# Side-chain preferences of a nanobody against a DUF1918 domain-containing protein

A leucine on a surface loop is the landmark of this site: the starting nanobody gathers several side chains around it and makes a hydrogen bond to its backbone. It belongs to a DUF1918 domain-containing protein from Actinomycetes, of which the sequence here may be a single domain. All structures and effects on binding are computed, not measured, and may be mistaken.

Target sequence: MAAKFRTKDGHTVRFGSTVWGVNRQGPFVLVKPDSAPRGWVHVVSLDGSEVRLHAPQDITLYYLLNRS

Starting nanobody (VHH): QVQLQESGGGLVQAGGSLRLSCAVSGSGIDPVIMGWYRQAPGKQREFVASIDNDGFTKYRDSVKGRFTISRDNAKNTVYLQMNSLKPEDTAVYYCNALILFLGSGYLSRRYWGQGTQVTVSS

Folding the sequences together gives this model.
Amino acid sequence: MAAKFRTKDGHTVRFGSTVWGVNRQGPFVLVKPDSAPRGWVHVVSLDGSEVRLHAPQDITLYYLLNRS
Amino acid sequence: QVQLQESGGGLVQAGGSLRLSCAVSGSGIDPVIMGWYRQAPGKQREFVASIDNDGFTKYRDSVKGRFTISRDNAKNTVYLQMNSLKPEDTAVYYCNALILFLGSGYLSRRYWGQGTQVTVSS
Repeated sequence: MAAKFRTKDGHTVRFGSTVWGVNRQGPFVLVKPDSAPRGWVHVVSLDGSEVRLHAPQDITLYYLLNRS
Repeated sequence: QVQLQESGGGLVQAGGSLRLSCAVSGSGIDPVIMGWYRQAPGKQREFVASIDNDGFTKYRDSVKGRFTISRDNAKNTVYLQMNSLKPEDTAVYYCNALILFLGSGYLSRRYWGQGTQVTVSS
């Protein structure tokens, strides 16, 4: 089964979903990291300039589905 | 096997328009980000525009308001409508896609097209 993540604003997202960082950062797309602990995720900026590695709980702490 | 096929480049006078297309083909793929980069002679490749599955876009500041990126998800094709072209837009334009493979593991890979020349004469 594909991994699921909970956003700060209470939505479920998955690999391929677009999310927004707090403080008006983003958007980012969630992708599976090549080499990381199970359940970890990359967020990738649309221009490819930024790739951030996160534990699943970081998605809940720092990312929103709905732009604020 | 994934293939990216660009089309729509050419020679145009300043102030003119061109529309680039890039079709992404392959089995079991989801192109989650598609976009365009460009490279002029003697310069580094630079980001132009991108669009994700949900239709969110990002543009290089110098093309904002002149270029519009769009996609047709049924055809896995991305388009770049380039209006009000300037000589400084002259470059080889490369299609780029970040693709999830929907098979085991949801692997992701970034693919590049071969490039299409855009030349804007004054």

Residues are numbered sequentially along each chain, not by an antibody convention. The landmark is target Leu46. In the starting model, binder Ile33 in CDR1 and Asp52 and Lys58 in CDR2 lie against it, while Ser50 bonds to its backbone. The binder's framework residues Tyr37 and Phe47 meet the neighbouring target Asp47, and CDR3 covers a nonpolar patch formed by target Ala2, Phe15, Val31 and Val44. The starting nanobody is the first working design, and an edit is carried forward only if it improves on the working design of the moment.

## Design 1: L98V

Binder Leu98 in CDR3 rests against target Val44, and L98V shortens it by one carbon. The design ranks lower, so leucine stays. Valine loses Val44 and only grazes target Val31. Binder Asp54 gains a hydrogen bond to target Thr18, but this apparently does not make up for the lost reach.

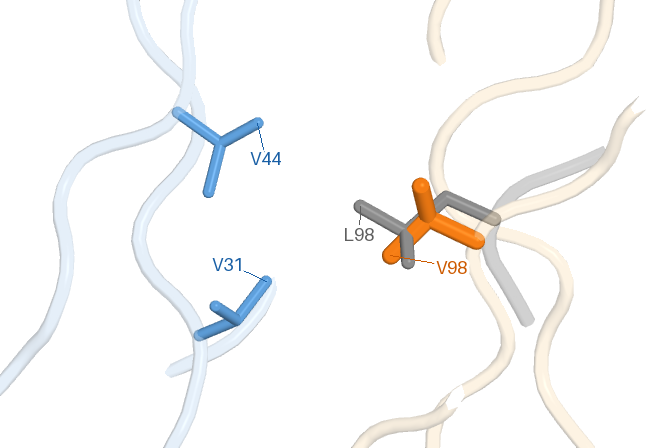
L98V beside target Val31 and Val44, with the old side chain in gray, the new one in orange and target residues in blue. These views use one predicted model apiece and draw its polar contacts as dashes; the text goes by what most predictions agree on, which may be fewer bonds.

## Design 2: K58L

K58L replaces the CDR2 lysine that lies along target Leu46 and Asp47. The calculation disfavors the edit, and it is dropped. Leucine touches the same residues, so contacts alone do not explain the result. A plausible cause is the loss of a positive charge beside the acidic Asp47.

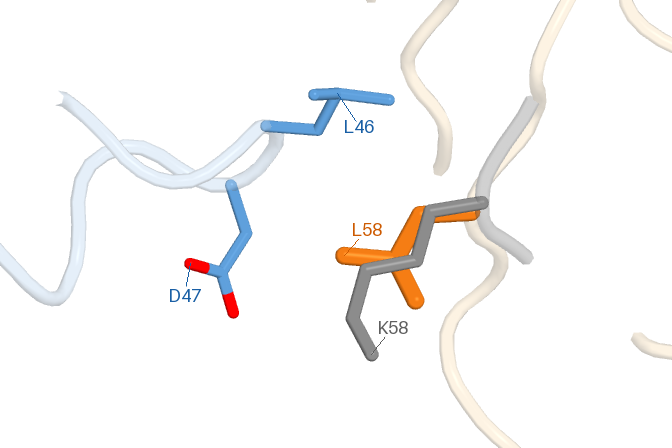
K58L with target Leu46 and Asp47.

## Design 3: F56L

The ring of binder Phe56 in CDR2 meets target Thr18, Trp20 and Pro27, and F56L exchanges it for a branched aliphatic group. This design underperforms in silico and is set aside. Leucine keeps Trp20 and Pro27 and trades Thr18 for target Leu46. A flat ring probably fits against tryptophan and proline better than a branched chain does.

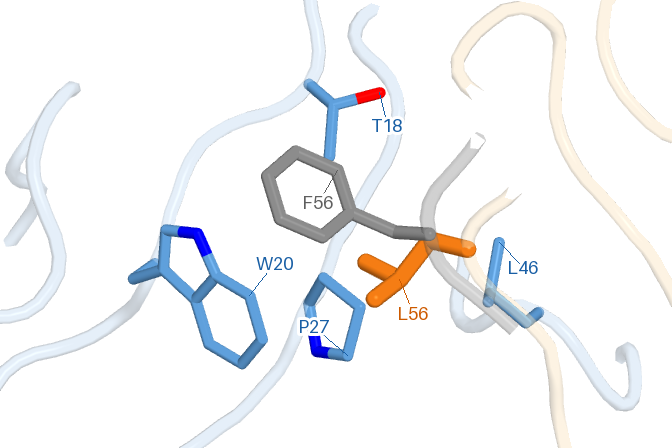
F56L among target Thr18, Trp20, Pro27 and Leu46.

## Design 4: G105R

G105R adds a long, positive side chain to a CDR3 glycine that only brushes target Lys32. The edit is predicted to be harmful and is not kept. Arginine engages Lys32 no more closely, although binder Leu98 picks up target Val31. Repulsion between like charges may be responsible, or the loop may need the backbone freedom of glycine.

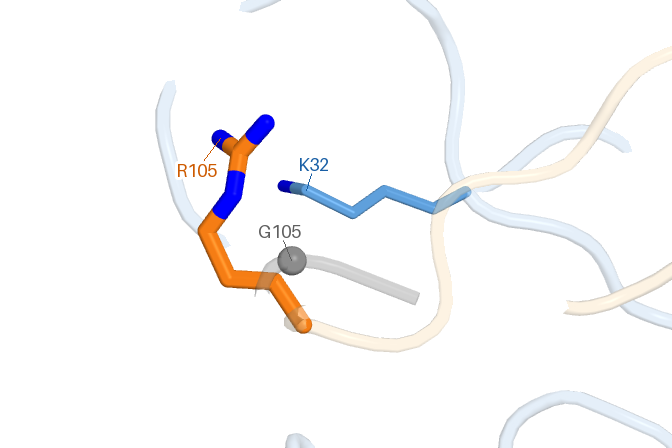
G105R near target Lys32.

## Design 5: D52Q

Binder Asp52 forms a hydrogen bond with target Thr18 and sits against both Thr18 and Leu46. D52Q substitutes a longer, neutral amide. The design ranks far worse, and aspartate remains. The nanobody can no longer be placed reliably, so its new contacts are unknown. The extra methylene may push the polar group past its partner on Thr18.

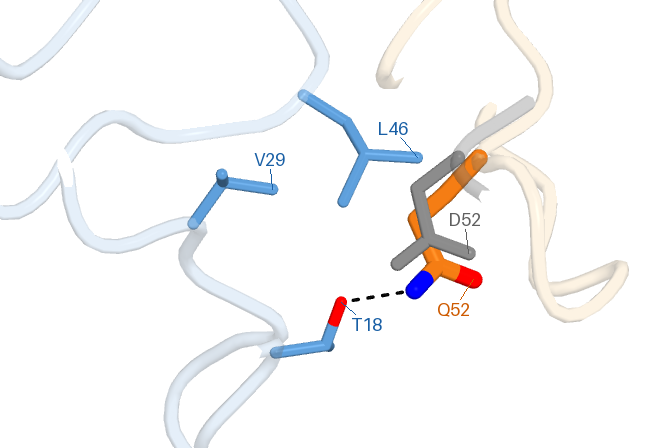
D52Q with target Thr18, Val29 and Leu46.

## Design 6: I33Q

I33Q puts a polar side chain where binder Ile33 bridges target Val29 and Leu46. It ranks lower than the working design and is discarded. The model settles on no dependable arrangement of the complex. One reasonable inference is that an amide between these hydrocarbon side chains would give up its water without finding a hydrogen-bonding partner.

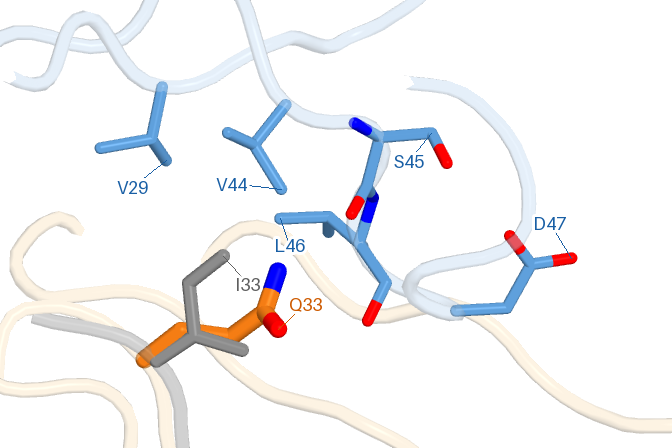
I33Q laid onto the earlier design's pose, with target Val29, Val44, Ser45, Leu46 and Asp47.

## Design 7: F56H

F56H gives the binder a smaller, more polar ring in place of the phenylalanine that touches target Thr18, Trp20 and Pro27. The design ranks higher and becomes the working design. Histidine holds Trp20 and Pro27 and releases Thr18. Read alongside F56L, this suggests that a planar ring suits the surface, with histidine perhaps better suited to a partly exposed position. The contacts themselves do not account for the gain.

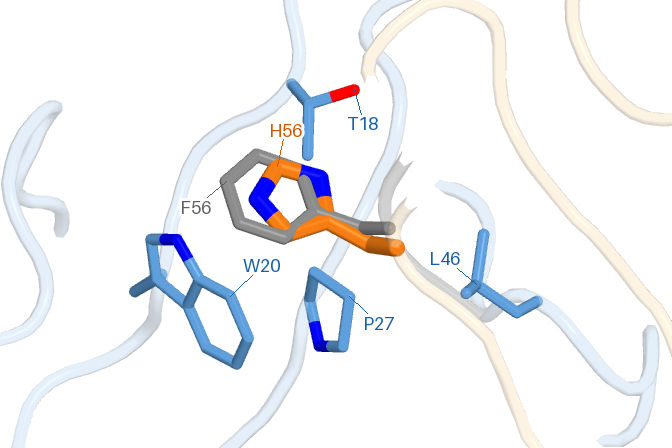
F56H among target Thr18, Trp20, Pro27 and Leu46.

## Design 8: L98E

With His56 in place, L98E introduces a carboxylate where binder Leu98 meets target Val44. The calculation strongly disfavors it, and leucine is retained. No trustworthy model of the complex emerges. Burying a charge against valine is likely to be costly, and together with L98V the result points to a need for both length and nonpolar character.

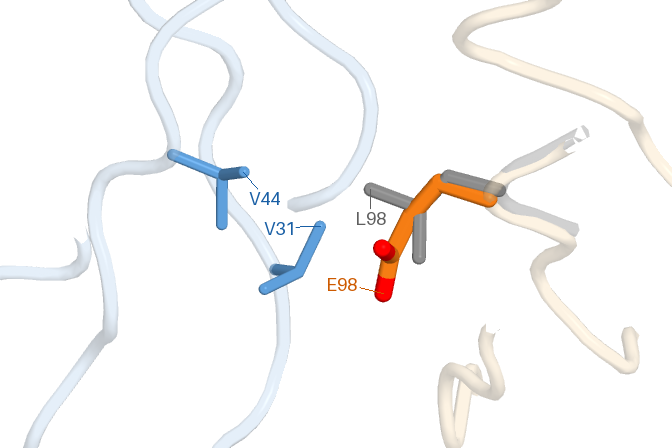
L98E beside target Val31 and Val44.

## Design 9: Y106L

Binder Tyr106 in CDR3 lies against target Ala2 and Phe15, and Y106L removes its ring and hydroxyl. The edit is predicted to be harmless but brings no advantage, so tyrosine stays. Leucine keeps Phe15 and loses Ala2. The Ala2 contact therefore seems dispensable, at least while a nonpolar side chain still covers Phe15.

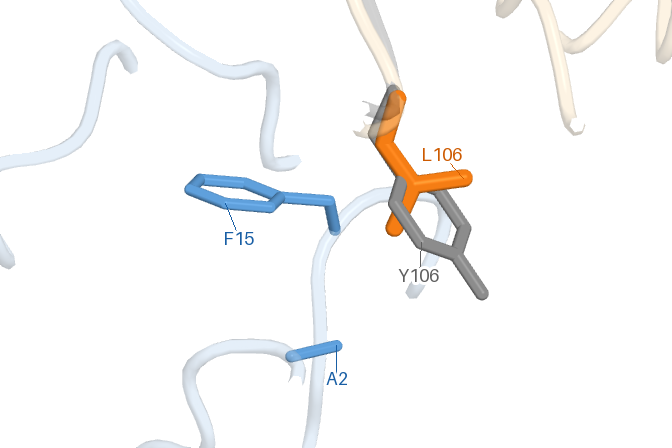
Y106L with target Ala2 and Phe15.

## Design 10: V32F

V32F enlarges the CDR1 valine that touches target Val29. The design underperforms badly in silico and is not carried forward. Its position on the target becomes uncertain. Since both side chains are hydrophobic, size or shape is the likelier problem: there may be no room for a benzyl group here.

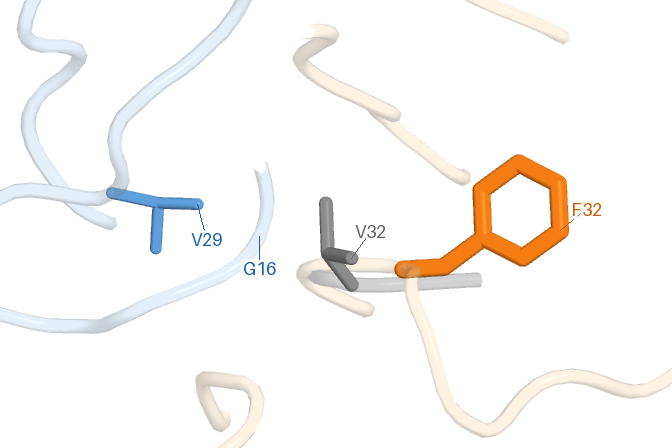
V32F laid onto the earlier design's pose, with target Gly16 and Val29.

## Design 11: I33P

I33P replaces the binder isoleucine between target Val29 and Leu46 with a residue that constrains the backbone. The design ranks far lower, leaving Ile33 in place.

Proline touches target Gly16 and Val29 but not Leu46, and the nanobody shifts. Binder Val32 leaves Val29, and Ser50 loses its hydrogen bond to the Leu46 backbone. Binder Phe47 moves from target Asp47 to Trp20 and Pro27, while binder Tyr37 comes to rest against Asp47. Taken with I33Q, this suggests that a nonpolar bridge from Val29 to Leu46 helps hold the interface in register.

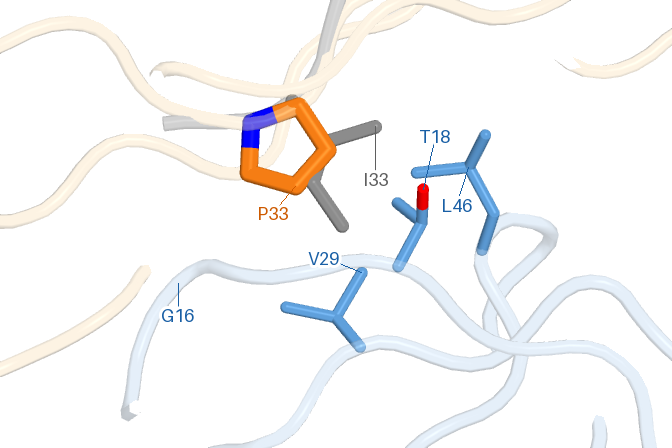
I33P with the old binder laid onto the new pose, showing target Gly16, Thr18, Val29 and Leu46.

## Design 12: S108M

In the working design, Ser108 of CDR3 sits against target Val31. S108M makes this side chain longer and hydrophobic. The edit is predicted to be very harmful and is rejected. The complex cannot be modelled with confidence, so any explanation is tentative. Methionine is chemically compatible with valine, but the gap may admit only a small residue.

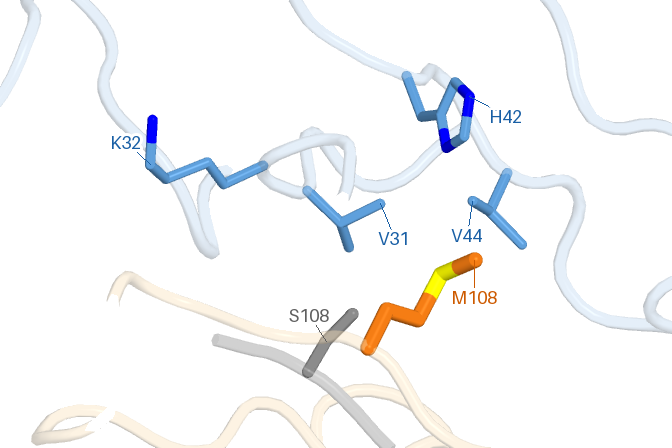
S108M with target Val31, Lys32, His42 and Val44.

## Design 13: D52N

D52N removes the charge from binder Asp52, which at this stage bonds to target Thr18 and leans on Leu46. The design outperforms the working design in silico and replaces it, carrying Asn52 forward with His56. Asparagine preserves both interactions, so the gain is not visible in the contacts. A neutral amide may be cheaper to bury beside Leu46. Because glutamine is also neutral yet ranks far worse, that benefit seems to depend on keeping the original length.

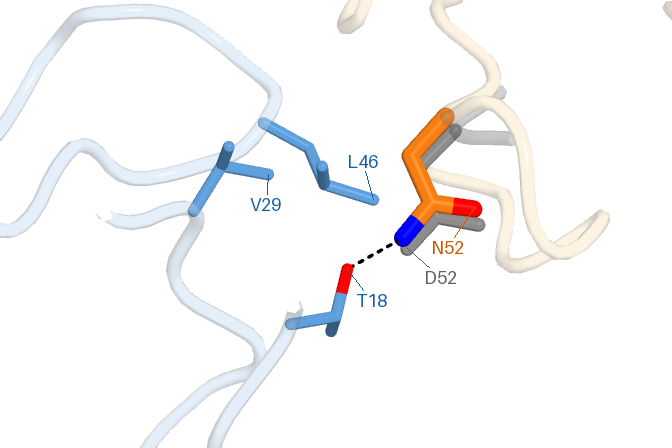
D52N with target Thr18, Val29 and Leu46.

## Design 14: N52W

N52W places a bulky indole where the binder's new asparagine bonds to target Thr18 and touches Leu46. It is heavily disfavored by the calculation, and Asn52 stands. No clear binding geometry is predicted. Tryptophan probably crowds the site, which agrees with the size limit suggested by glutamine.

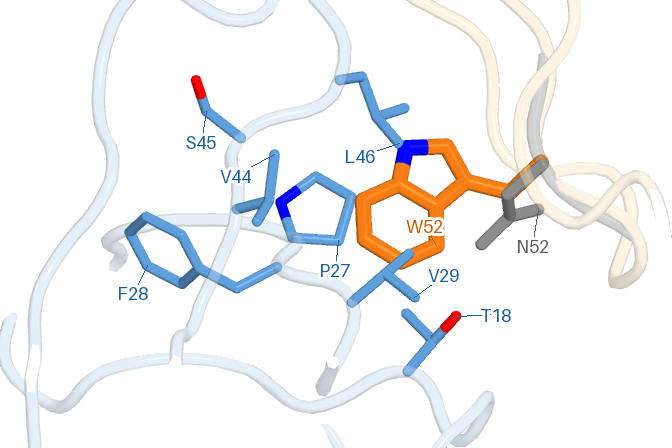
N52W laid onto the earlier design's pose, with target residues including Thr18, Pro27, Val29 and Leu46.

## Design 15: D30R

Binder Asp30 in CDR1 has no consistent contact with the target, and D30R reverses its charge. The design ranks about the same, and the edit is not adopted. Arginine makes only glancing contact with target Phe15. The position appears too peripheral for its charge to matter much.

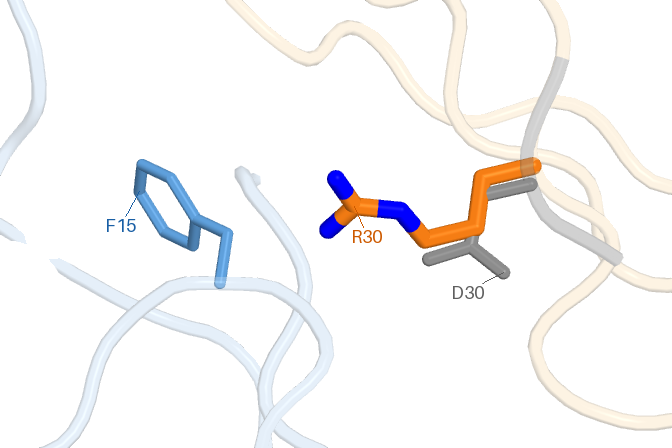
D30R near target Phe15.

## Design 16: L100F

L100F puts an aromatic ring in place of the CDR3 leucine that contacts target Phe15 and Val31. The ranking is essentially unchanged, so the working design keeps leucine. Phenylalanine retains both partners and adds target Gly16, and binder His56 reaches target Thr18. Meanwhile, binder Val32 loses target Val29 and binder Tyr106 loses target Ala2. These gains and losses may simply cancel.

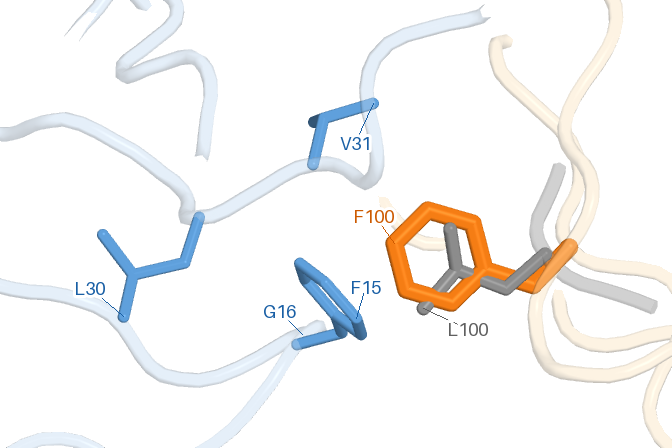
L100F with target Phe15, Gly16, Leu30 and Val31.

## Design 17: L100I

L100I keeps the volume of binder Leu100, which lies against target Phe15 and Val31, but moves its branch closer to the backbone. The edit is predicted to be helpful and joins the working design. Isoleucine stays on Phe15 and gives up Val31, so added contact is not the explanation. Its branching may steady CDR3 or fit Phe15 more neatly than leucine or phenylalanine does.

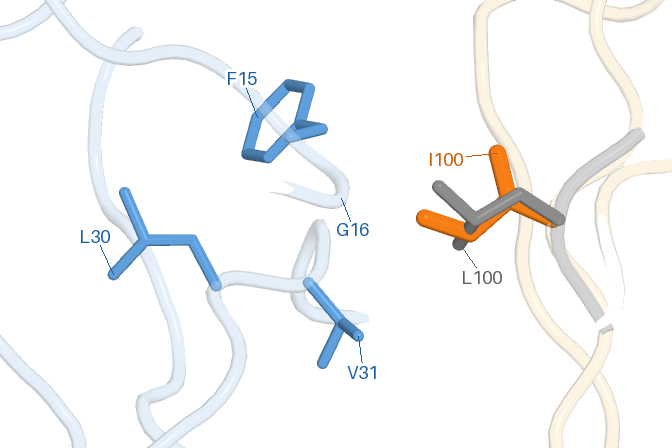
L100I with target Phe15, Gly16, Leu30 and Val31.

## The final design and what the target favors

Design 17 is the best overall. It combines F56H, D52N and L100I and ranks far better than the starting nanobody. Its interface is modelled with confidence and includes a hydrogen bond from the backbone of binder Gly105 to target Lys32, while His56 now rests on target Trp20 alone.

Final sequence: QVQLQESGGGLVQAGGSLRLSCAVSGSGIDPVIMGWYRQAPGKQREFVASINNDGHTKYRDSVKGRFTISRDNAKNTVYLQMNSLKPEDTAVYYCNALIIFLGSGYLSRRYWGQGTQVTVSS

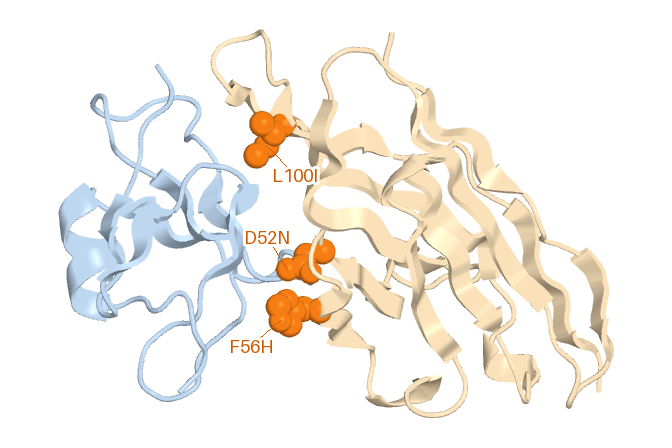
The final complex, with the target in pale blue, the binder in pale orange and the side chains changed by D52N, F56H and L100I as orange spheres.

The predictions favor a binder that closely fits the surface around target Leu46. In CDR1, this means a compact Val32 against target Val29 and a nonpolar Ile33 spanning Val29 and Leu46. In CDR2, it means a short, neutral amide at 52 for target Thr18, a small polar ring at 56 for target Trp20, and lysine at 58 beside target Asp47. Binder Tyr37, Phe47 and Ser50 also engage the Leu46–Asp47 loop, although no edit tests them.

In CDR3, the calculation prefers leucine at 98 to reach target Val44, isoleucine at 100 against target Phe15, and the original small residues at 105 and 108. Binder positions 30 and 106 each tolerate the one alternative tried.

The changes to avoid, on these predictions, are added bulk at binder positions 32, 52 and 108, glutamine or proline at 33, leucine at 56 or 58, a shorter or acidic residue at 98, and arginine at 105. Each favored edit roughly preserves the size of the residue it replaces and gives that residue no new partner, which suggests that this site rewards fine adjustment of polarity and shape more than additional contact.